Client: Which surface does this minibinder cover on its target, a DUF433 domain-containing protein from Cyanobacteriota?

The target sequence: MSLMSAPAKFHATSPPLRWDEAGGIRIGSSRVTLDSLLATYHNGSTPEEIAIQYPVLHLEDIYSAIAYYLNHRQEIDNYLEQRNQKAQQLRQQLTQKHNLVELRQRLLTRQSQKESGQNAPSK

The starting binder: MDLKKIAKKLTAKARDIKEPYVEILEELGKELLEAIKSGDKEAVKELLKAMFSIFDDLYEEVSNIVKEVIKEEKKKKKKKKQ

The two are predicted to dock like this:
Amino acid sequence: MSLMSAPAKFHATSPPLRWDEAGGIRIGSSRVTLDSLLATYHNGSTPEEIAIQYPVLHLEDIYSAIAYYLNHRQEIDNYLEQRNQKAQQLRQQLTQKHNLVELRQRLLTRQSQKESGQNAPSK
Amino acid sequence: MDLKKIAKKLTAKARDIKEPYVEILEELGKELLEAIKSGDKEAVKELLKAMFSIFDDLYEEVSNIVKEVIKEEKKKKKKKKQ
């Protein structure tokens, strides 16, 4: 042990966050988004539990990403809101393009007919 | 030609669009399982058609991203020759 080897000052550690080319924030070199990590955190998972759920992530990167979020809440919350709106927009476009509302209505109609005793004897 | 840079760019763009497609396919898949359990053959057919239609859309979107990335790299090459 050597107290003389203590650093002259504490060095800032860059957060393990990077922008991808589509405007998302990724954790380290992984495919995991900050979006997914923070959603799991907000649902009550500890960093250790998140590491189990996302084994590609190092625990120190999980802690560092959360610490960065806690120090930059408004900026990151705005980022998350914009991402959520963009994703909902694309989801709505796909739903309309592929007529999924109409499909769901047909499925419900068949289910309703089945529950109302459409089990008439075969003729 | 830097294949590693192209692959990273393609992967990032594909990951950004992936989540809505996966969410819709998961919902359709749950409904498909229910239709199978209930023996509703017409619902199974309709759900499979919808799922394949979503897959086709994803395939086309990824293909367009690949074409866009390749086009951008060809532009950079032409610029260097000038």
């Amino acid at each position: 042990m050597s107290l003389m080897s203590a650093p002259a000052k504490f060095h800032a550690t860059s957060p393990p966050l990077r922008w991808d080319e589509a405007g998302g924030i990724r954790i380290g070199s992984s495919r995991v988004t900050l979006d997914s990590l923070l959603a799991t955190y907000h649902n009550g998972s500890t960093p250790e539990e998140i590491a189990i759920q996302y084994p590609v992530l190092h625990l120190e990167d999980i802690y560092s990403a959360i610490a960065y979020y806690l120090n930059h809440r408004q900026e990151i919350d705005n980022y998350l809101e914009q991402r959520n709106q963009k994703a909902q927009q694309l989801r709505q476009q796909l739903t309309q393009k592929h007529n999924l509302v109409e499909l769901r209505q047909r499925l419900l109609t068949r289910q309703s007919q089945k529950e109302s005793g459409q089990n008439a004897p075969s003729k | 030609m830097d294949l590693k840079k192209i692959a990273k760019k393609l992967t990032a763009k594909a990951r950004d669009i992936k989540e809505p497609y996966v969410e819709i396919l998961e919902e359709l898949g749950k409904e498909l399982l229910e239709a199978i359990k209930s023996g509703d053959k017409e619902a199974v057919k309709e759900l499979l058609k919808a799922m394949f239609s979503i897959f086709d859309d994803l395939y086309e979107e990824v293909s367009n991203i690949v074409k866009e990335v390749i086009k951008e790299e060809k532009k950079k090459k032409k610029k260097k020759k000038q």

Consultant: It covers a helical stretch rich in arginine, lysine and leucine, plus a neighboring patch of strands and loops. All structures and binding effects here are computed, and would need confirming by experiment.

Client: Assume the binder swaps A12->H + E27->Y are introduced. Is binding predicted to drop?

Consultant: Yes, it's predicted to drop. A12 rests against target D20, and E27 forms a salt bridge with target R91. The variant has no reliable pose, so crowding and lost charge are only possible explanations.

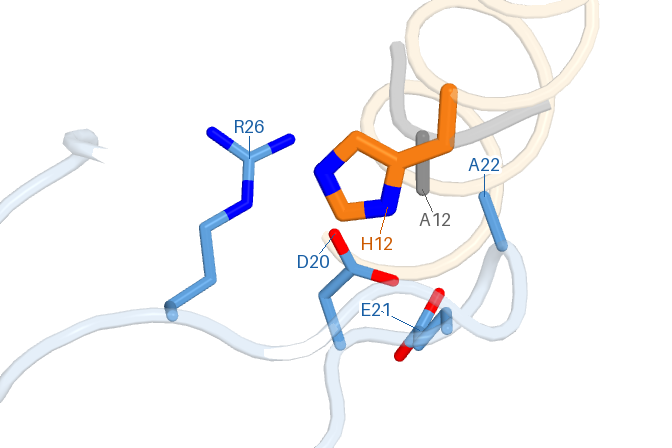
A12->H near target D20, E21, A22 and R26, with the old side chain gray, the new one orange and target residues blue. These views use one predicted model apiece and draw its polar contacts as dashes; the description keeps to bonds found in a majority of the models.

Client: What's the binding outcome of D16->E + E23->D?

Consultant: No meaningful shift is predicted, so the starting design stays. Lengthened E16 still touches target A22 but loses the bridge to R83, and shortened D23 only grazes target R91. Neither salt bridge seems essential.

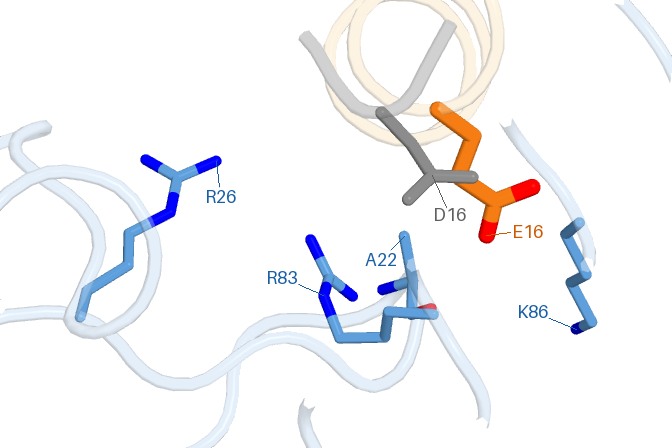
D16->E beside target A22, R26, R83 and K86.

Client: Is K9->H + I54->Q predicted to be the better binder?

Consultant: No, it's predicted to be worse, with an uncertain placement. K9 lies against target E21 and I54 against target H98. Losing a positive charge or a hydrophobic contact could each matter.

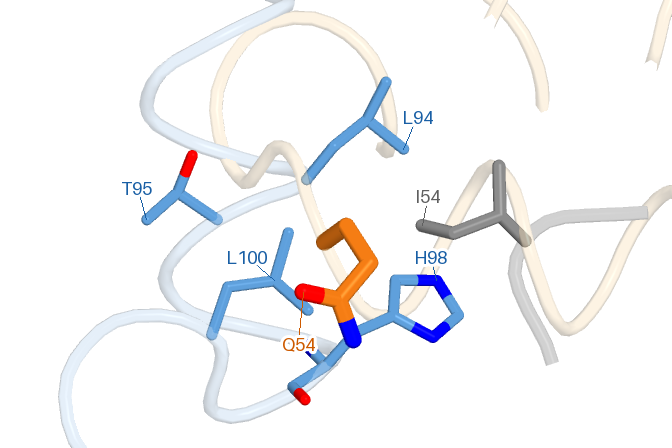
I54->Q laid onto the earlier pose, with target L94, T95, H98 and L100.

Client: Would Y21->F + E46->Q disrupt binding?

Consultant: Yes, modelled binding suffers. Y21 contacts target L94, while E46 touches target L103 and bridges to R106 and R110. The swaps remove a hydroxyl and a charge, but without a trustworthy pose I can't blame either.

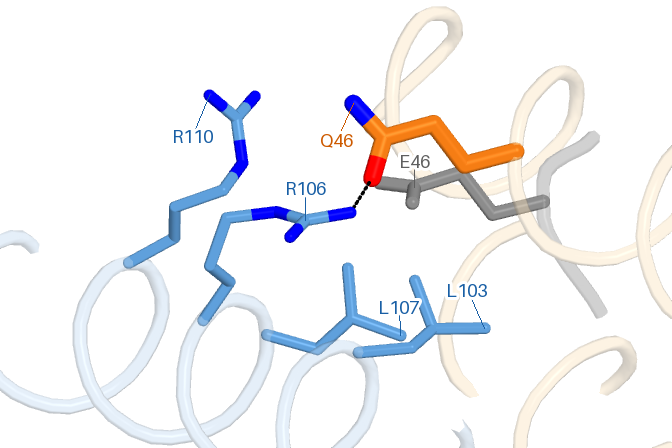
E46->Q among target L103, R106, L107 and R110.

Client: Should E46->V + D57->R be considered a gain-of-binding variant?

Consultant: No, it's expected to lose binding, and no clear pose emerges. Besides shedding E46's charge, it replaces D57, which bridges to target K97 and hydrogen-bonds to H98. Arginine there may repel that lysine.

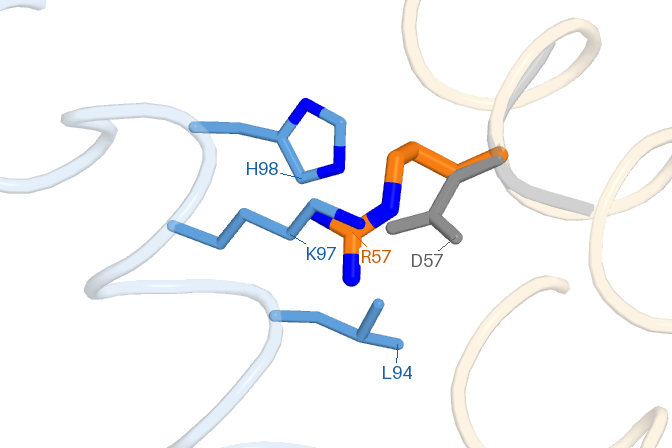
D57->R laid onto the earlier pose, with target L94, K97 and H98.

Client: Would K8->E + A12->D hurt how this binder sticks?

Consultant: No, it's predicted to help, and becomes the current lead. Position 8 has no steady target contact before or after. D12 stays against target D20, a like charge, but adds a salt bridge to R26, which plausibly outweighs the repulsion. Elsewhere, binder I17 gains contact with target L90, and binder E27 bridges to target R104.

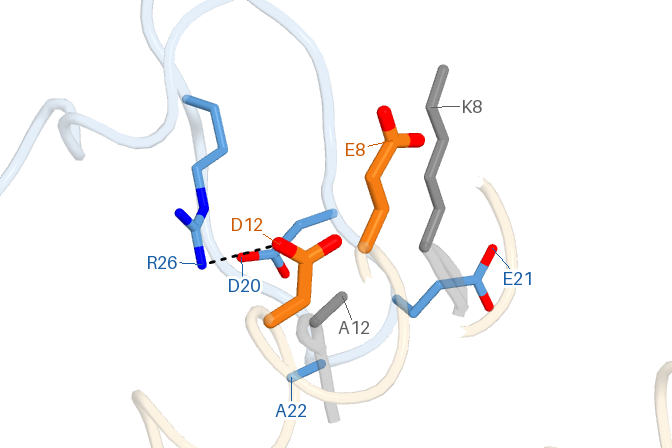
K8->E + A12->D, with target D20, E21, A22 and R26.

Client: Assume L28->A + D57->L go into the current lead. Is binding predicted to drop?

Consultant: Yes, it's predicted to drop sharply, leaving no dependable pose. L28 only brushes target L103 and R104, though it might support the binder's fold. Leucine at 57 cannot make aspartate's polar bonds to target K97 and H98.

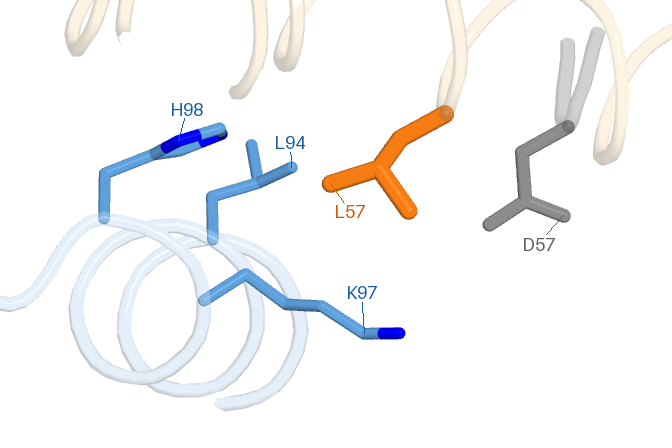
D57->L near target L94, K97 and H98.

Client: What's the binding outcome of D12->N + L28->I?

Consultant: A predicted reduction, with the pose unresolved. Asparagine keeps D12's size but lacks the charge that pairs with target R26. That may be the cost, though the branched isoleucine at peripheral position 28 could contribute.

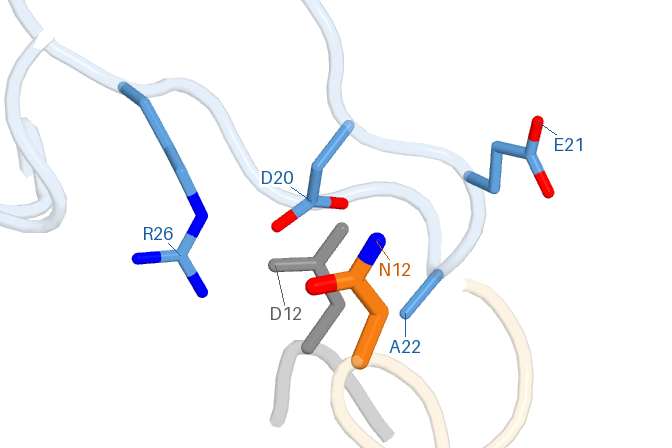
D12->N near target D20, E21, A22 and R26.

Client: Is R15->D + E46->I predicted to be the better binder?

Consultant: Yes, it's predicted to be far better, and is now the current lead. R15 sits uncomfortably near target R26 and R31, whereas D15 forms salt bridges with both. I46 gives up the bridges to target R106 and R110 but lies against L103 and R106. Turning repulsion into attraction is the likeliest benefit, though neither swap is isolated.

Binder D12 trades its bridge to target R26 for a hydrogen bond to the E21 backbone, and binder D16 gains target K86. The recently added I17 and E27 contacts fade.

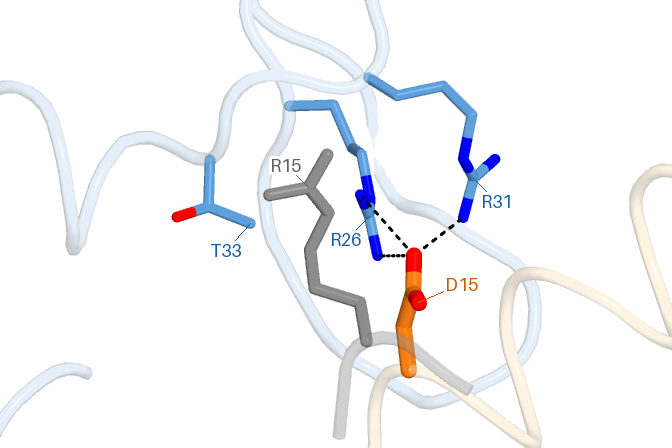
R15->D with target R26, R31 and T33.

Client: Would E27->F + S53->D disrupt binding?

Consultant: Yes, the prediction is weaker binding. F27 leans on target R104 instead of bridging to R91, and D53 loses serine's hydrogen bond to target H98. The added nonpolar contacts apparently don't compensate.

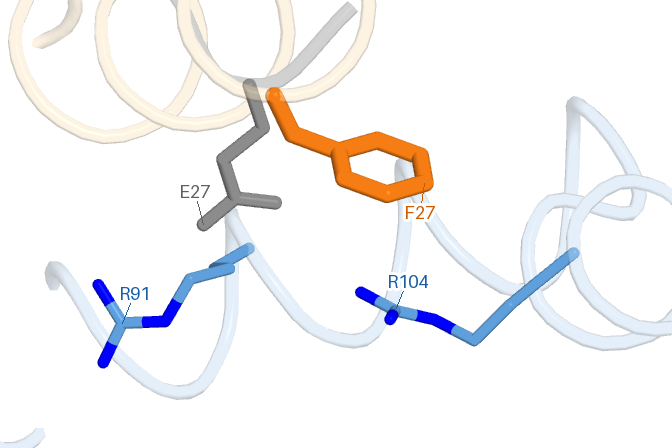
E27->F with target R91 and R104.

Client: Should K13->W + I17->M be considered a gain-of-binding variant?

Consultant: No, it's predicted to lose a great deal. K13 skims target E21 and A22, while W13 finds no steady partner. M17 reaches target L90 better than isoleucine does, but binder D16 loses target K86 and approaches the like-charged D20. These shifts don't fully explain so large a loss.

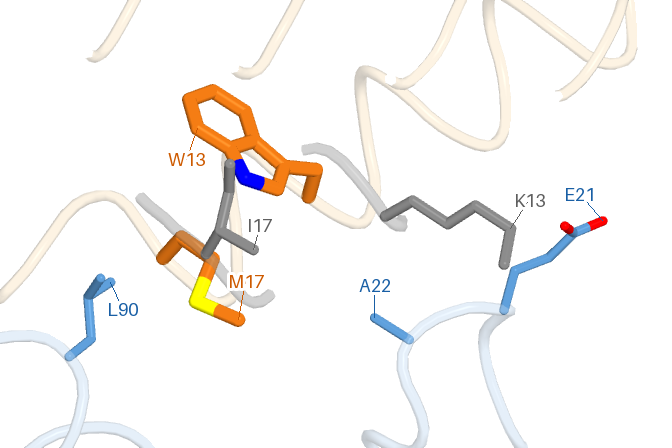
K13->W + I17->M, with target E21, A22 and L90.

Client: Would I24->E + D57->W hurt how this binder sticks?

Consultant: Yes, it's predicted to hurt badly, and the binder docks differently. E24 leaves isoleucine's site among target R91, L94 and L100 for R106 and R110. W57 leaves target K97 and H98 for L100, L103, R104 and L107. The original sites probably suit neither a charge at 24 nor a bulky ring at 57.

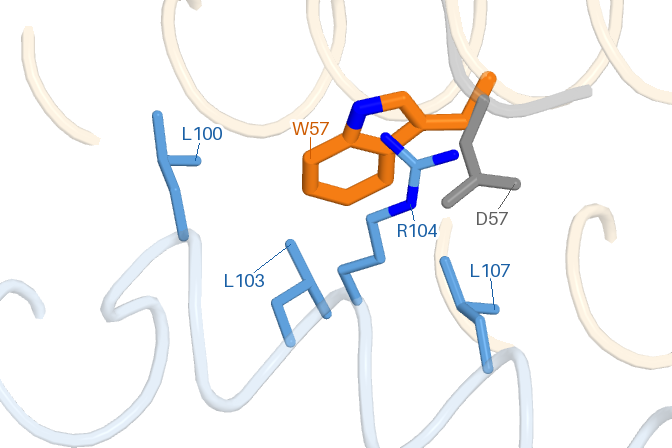
D57->W with the old binder laid onto the new pose, beside target L100, L103, R104 and L107.

Client: Assume I24->V + D40->E are introduced. Is binding predicted to drop?

Consultant: Yes, steeply, by the predictions. The smaller V24 keeps target R91 and L100 but loses L94, and the longer E40, in the binder's loop, switches its bridge from target R110 to K114. Even conservative swaps can apparently spoil the fit.

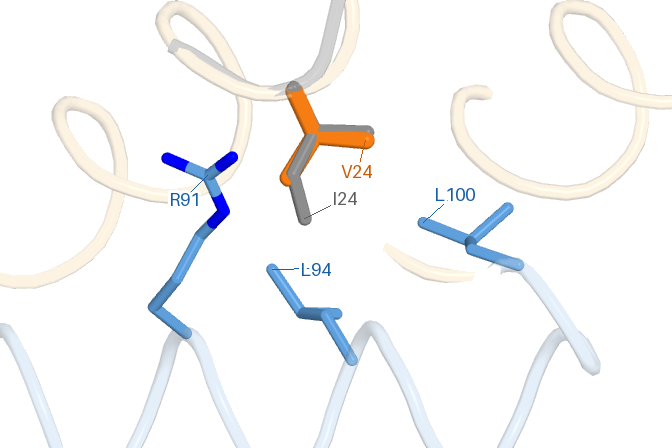
I24->V among target R91, L94 and L100.

Client: What's the binding outcome of D12->E + E23->Q?

Consultant: A computed reduction. In the current lead D12 bridges to target R31, while E12 reaches R18 instead and brings its charge near E21. Q23 holds target R91 by a hydrogen bond rather than a salt bridge. Since losing that bridge was tolerated earlier, I suspect position 12.

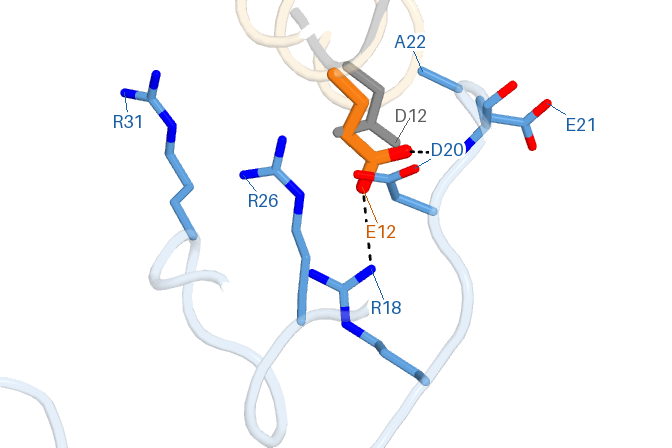
D12->E with target R18, D20, E21, A22, R26 and R31.

Client: Is Y21->W + E23->A predicted to be the better binder?

Consultant: No, it's predicted to be far worse. Y21 now spans target L90 and L94, but W21 keeps only L94, and A23 hardly reaches target R91. The larger ring may fit poorly, although alanine's share is unknown.

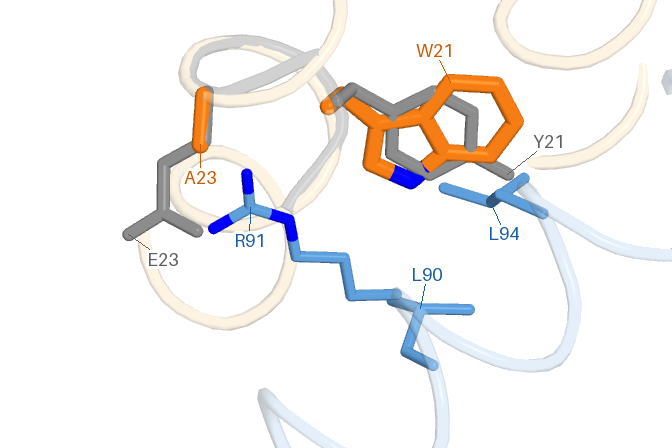
Y21->W + E23->A, with target L90, R91 and L94.

Client: Would T11->L + A14->V disrupt binding?

Consultant: No, it enhances predicted binding and is kept. L11 lies against target R31 as threonine does, and adds a backbone hydrogen bond to it. Position 14 has no steady target contact either way. Binder D12 regains target R26 and binder I17 regains target L90, suggesting the first helix seats better.

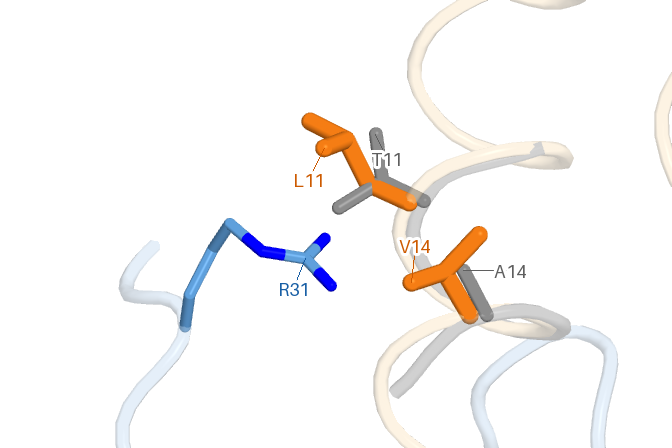
T11->L + A14->V, with target R31.

Client: Which design comes out best overall?

Consultant: That last variant, carrying K8->E + T11->L + A12->D + A14->V + R15->D + E46->I. It's predicted to bind far better than the start, with a confidently modelled interface.

Its sequence: MDLKKIAEKLLDKVDDIKEPYVEILEELGKELLEAIKSGDKEAVKILLKAMFSIFDDLYEEVSNIVKEVIKEEKKKKKKKKQ

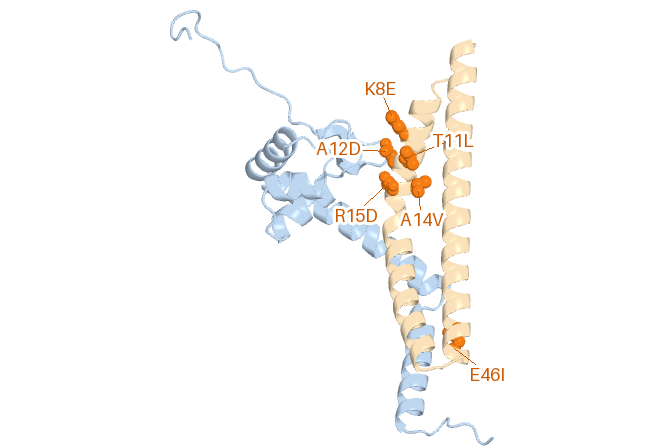
The final complex, with the target pale blue, the binder pale orange and side chains that differ from the start as orange spheres.

Client: So what does this target want from a binder?

Consultant: The predictions favor short acids at binder positions 12 and 15, facing target R26 and R31, with leucine at 11 alongside. Along the target's leucine-rich helical surface, they favor fitted nonpolar or aromatic side chains: binder I17, P20, Y21, I24, I46 and L47. Around that, binder E27, E31 and D40 pair with target arginines, while binder S53, I54 and D57 hold the target's K97 and H98 region. The salt bridges from binder 16 and 23 look more negotiable.

They disfavor a positive charge at binder 15, a longer or neutral side chain at 12, shrinking or charging I24, and replacing Y21 or D57. Because the swaps come in pairs, each single-position preference remains an inference.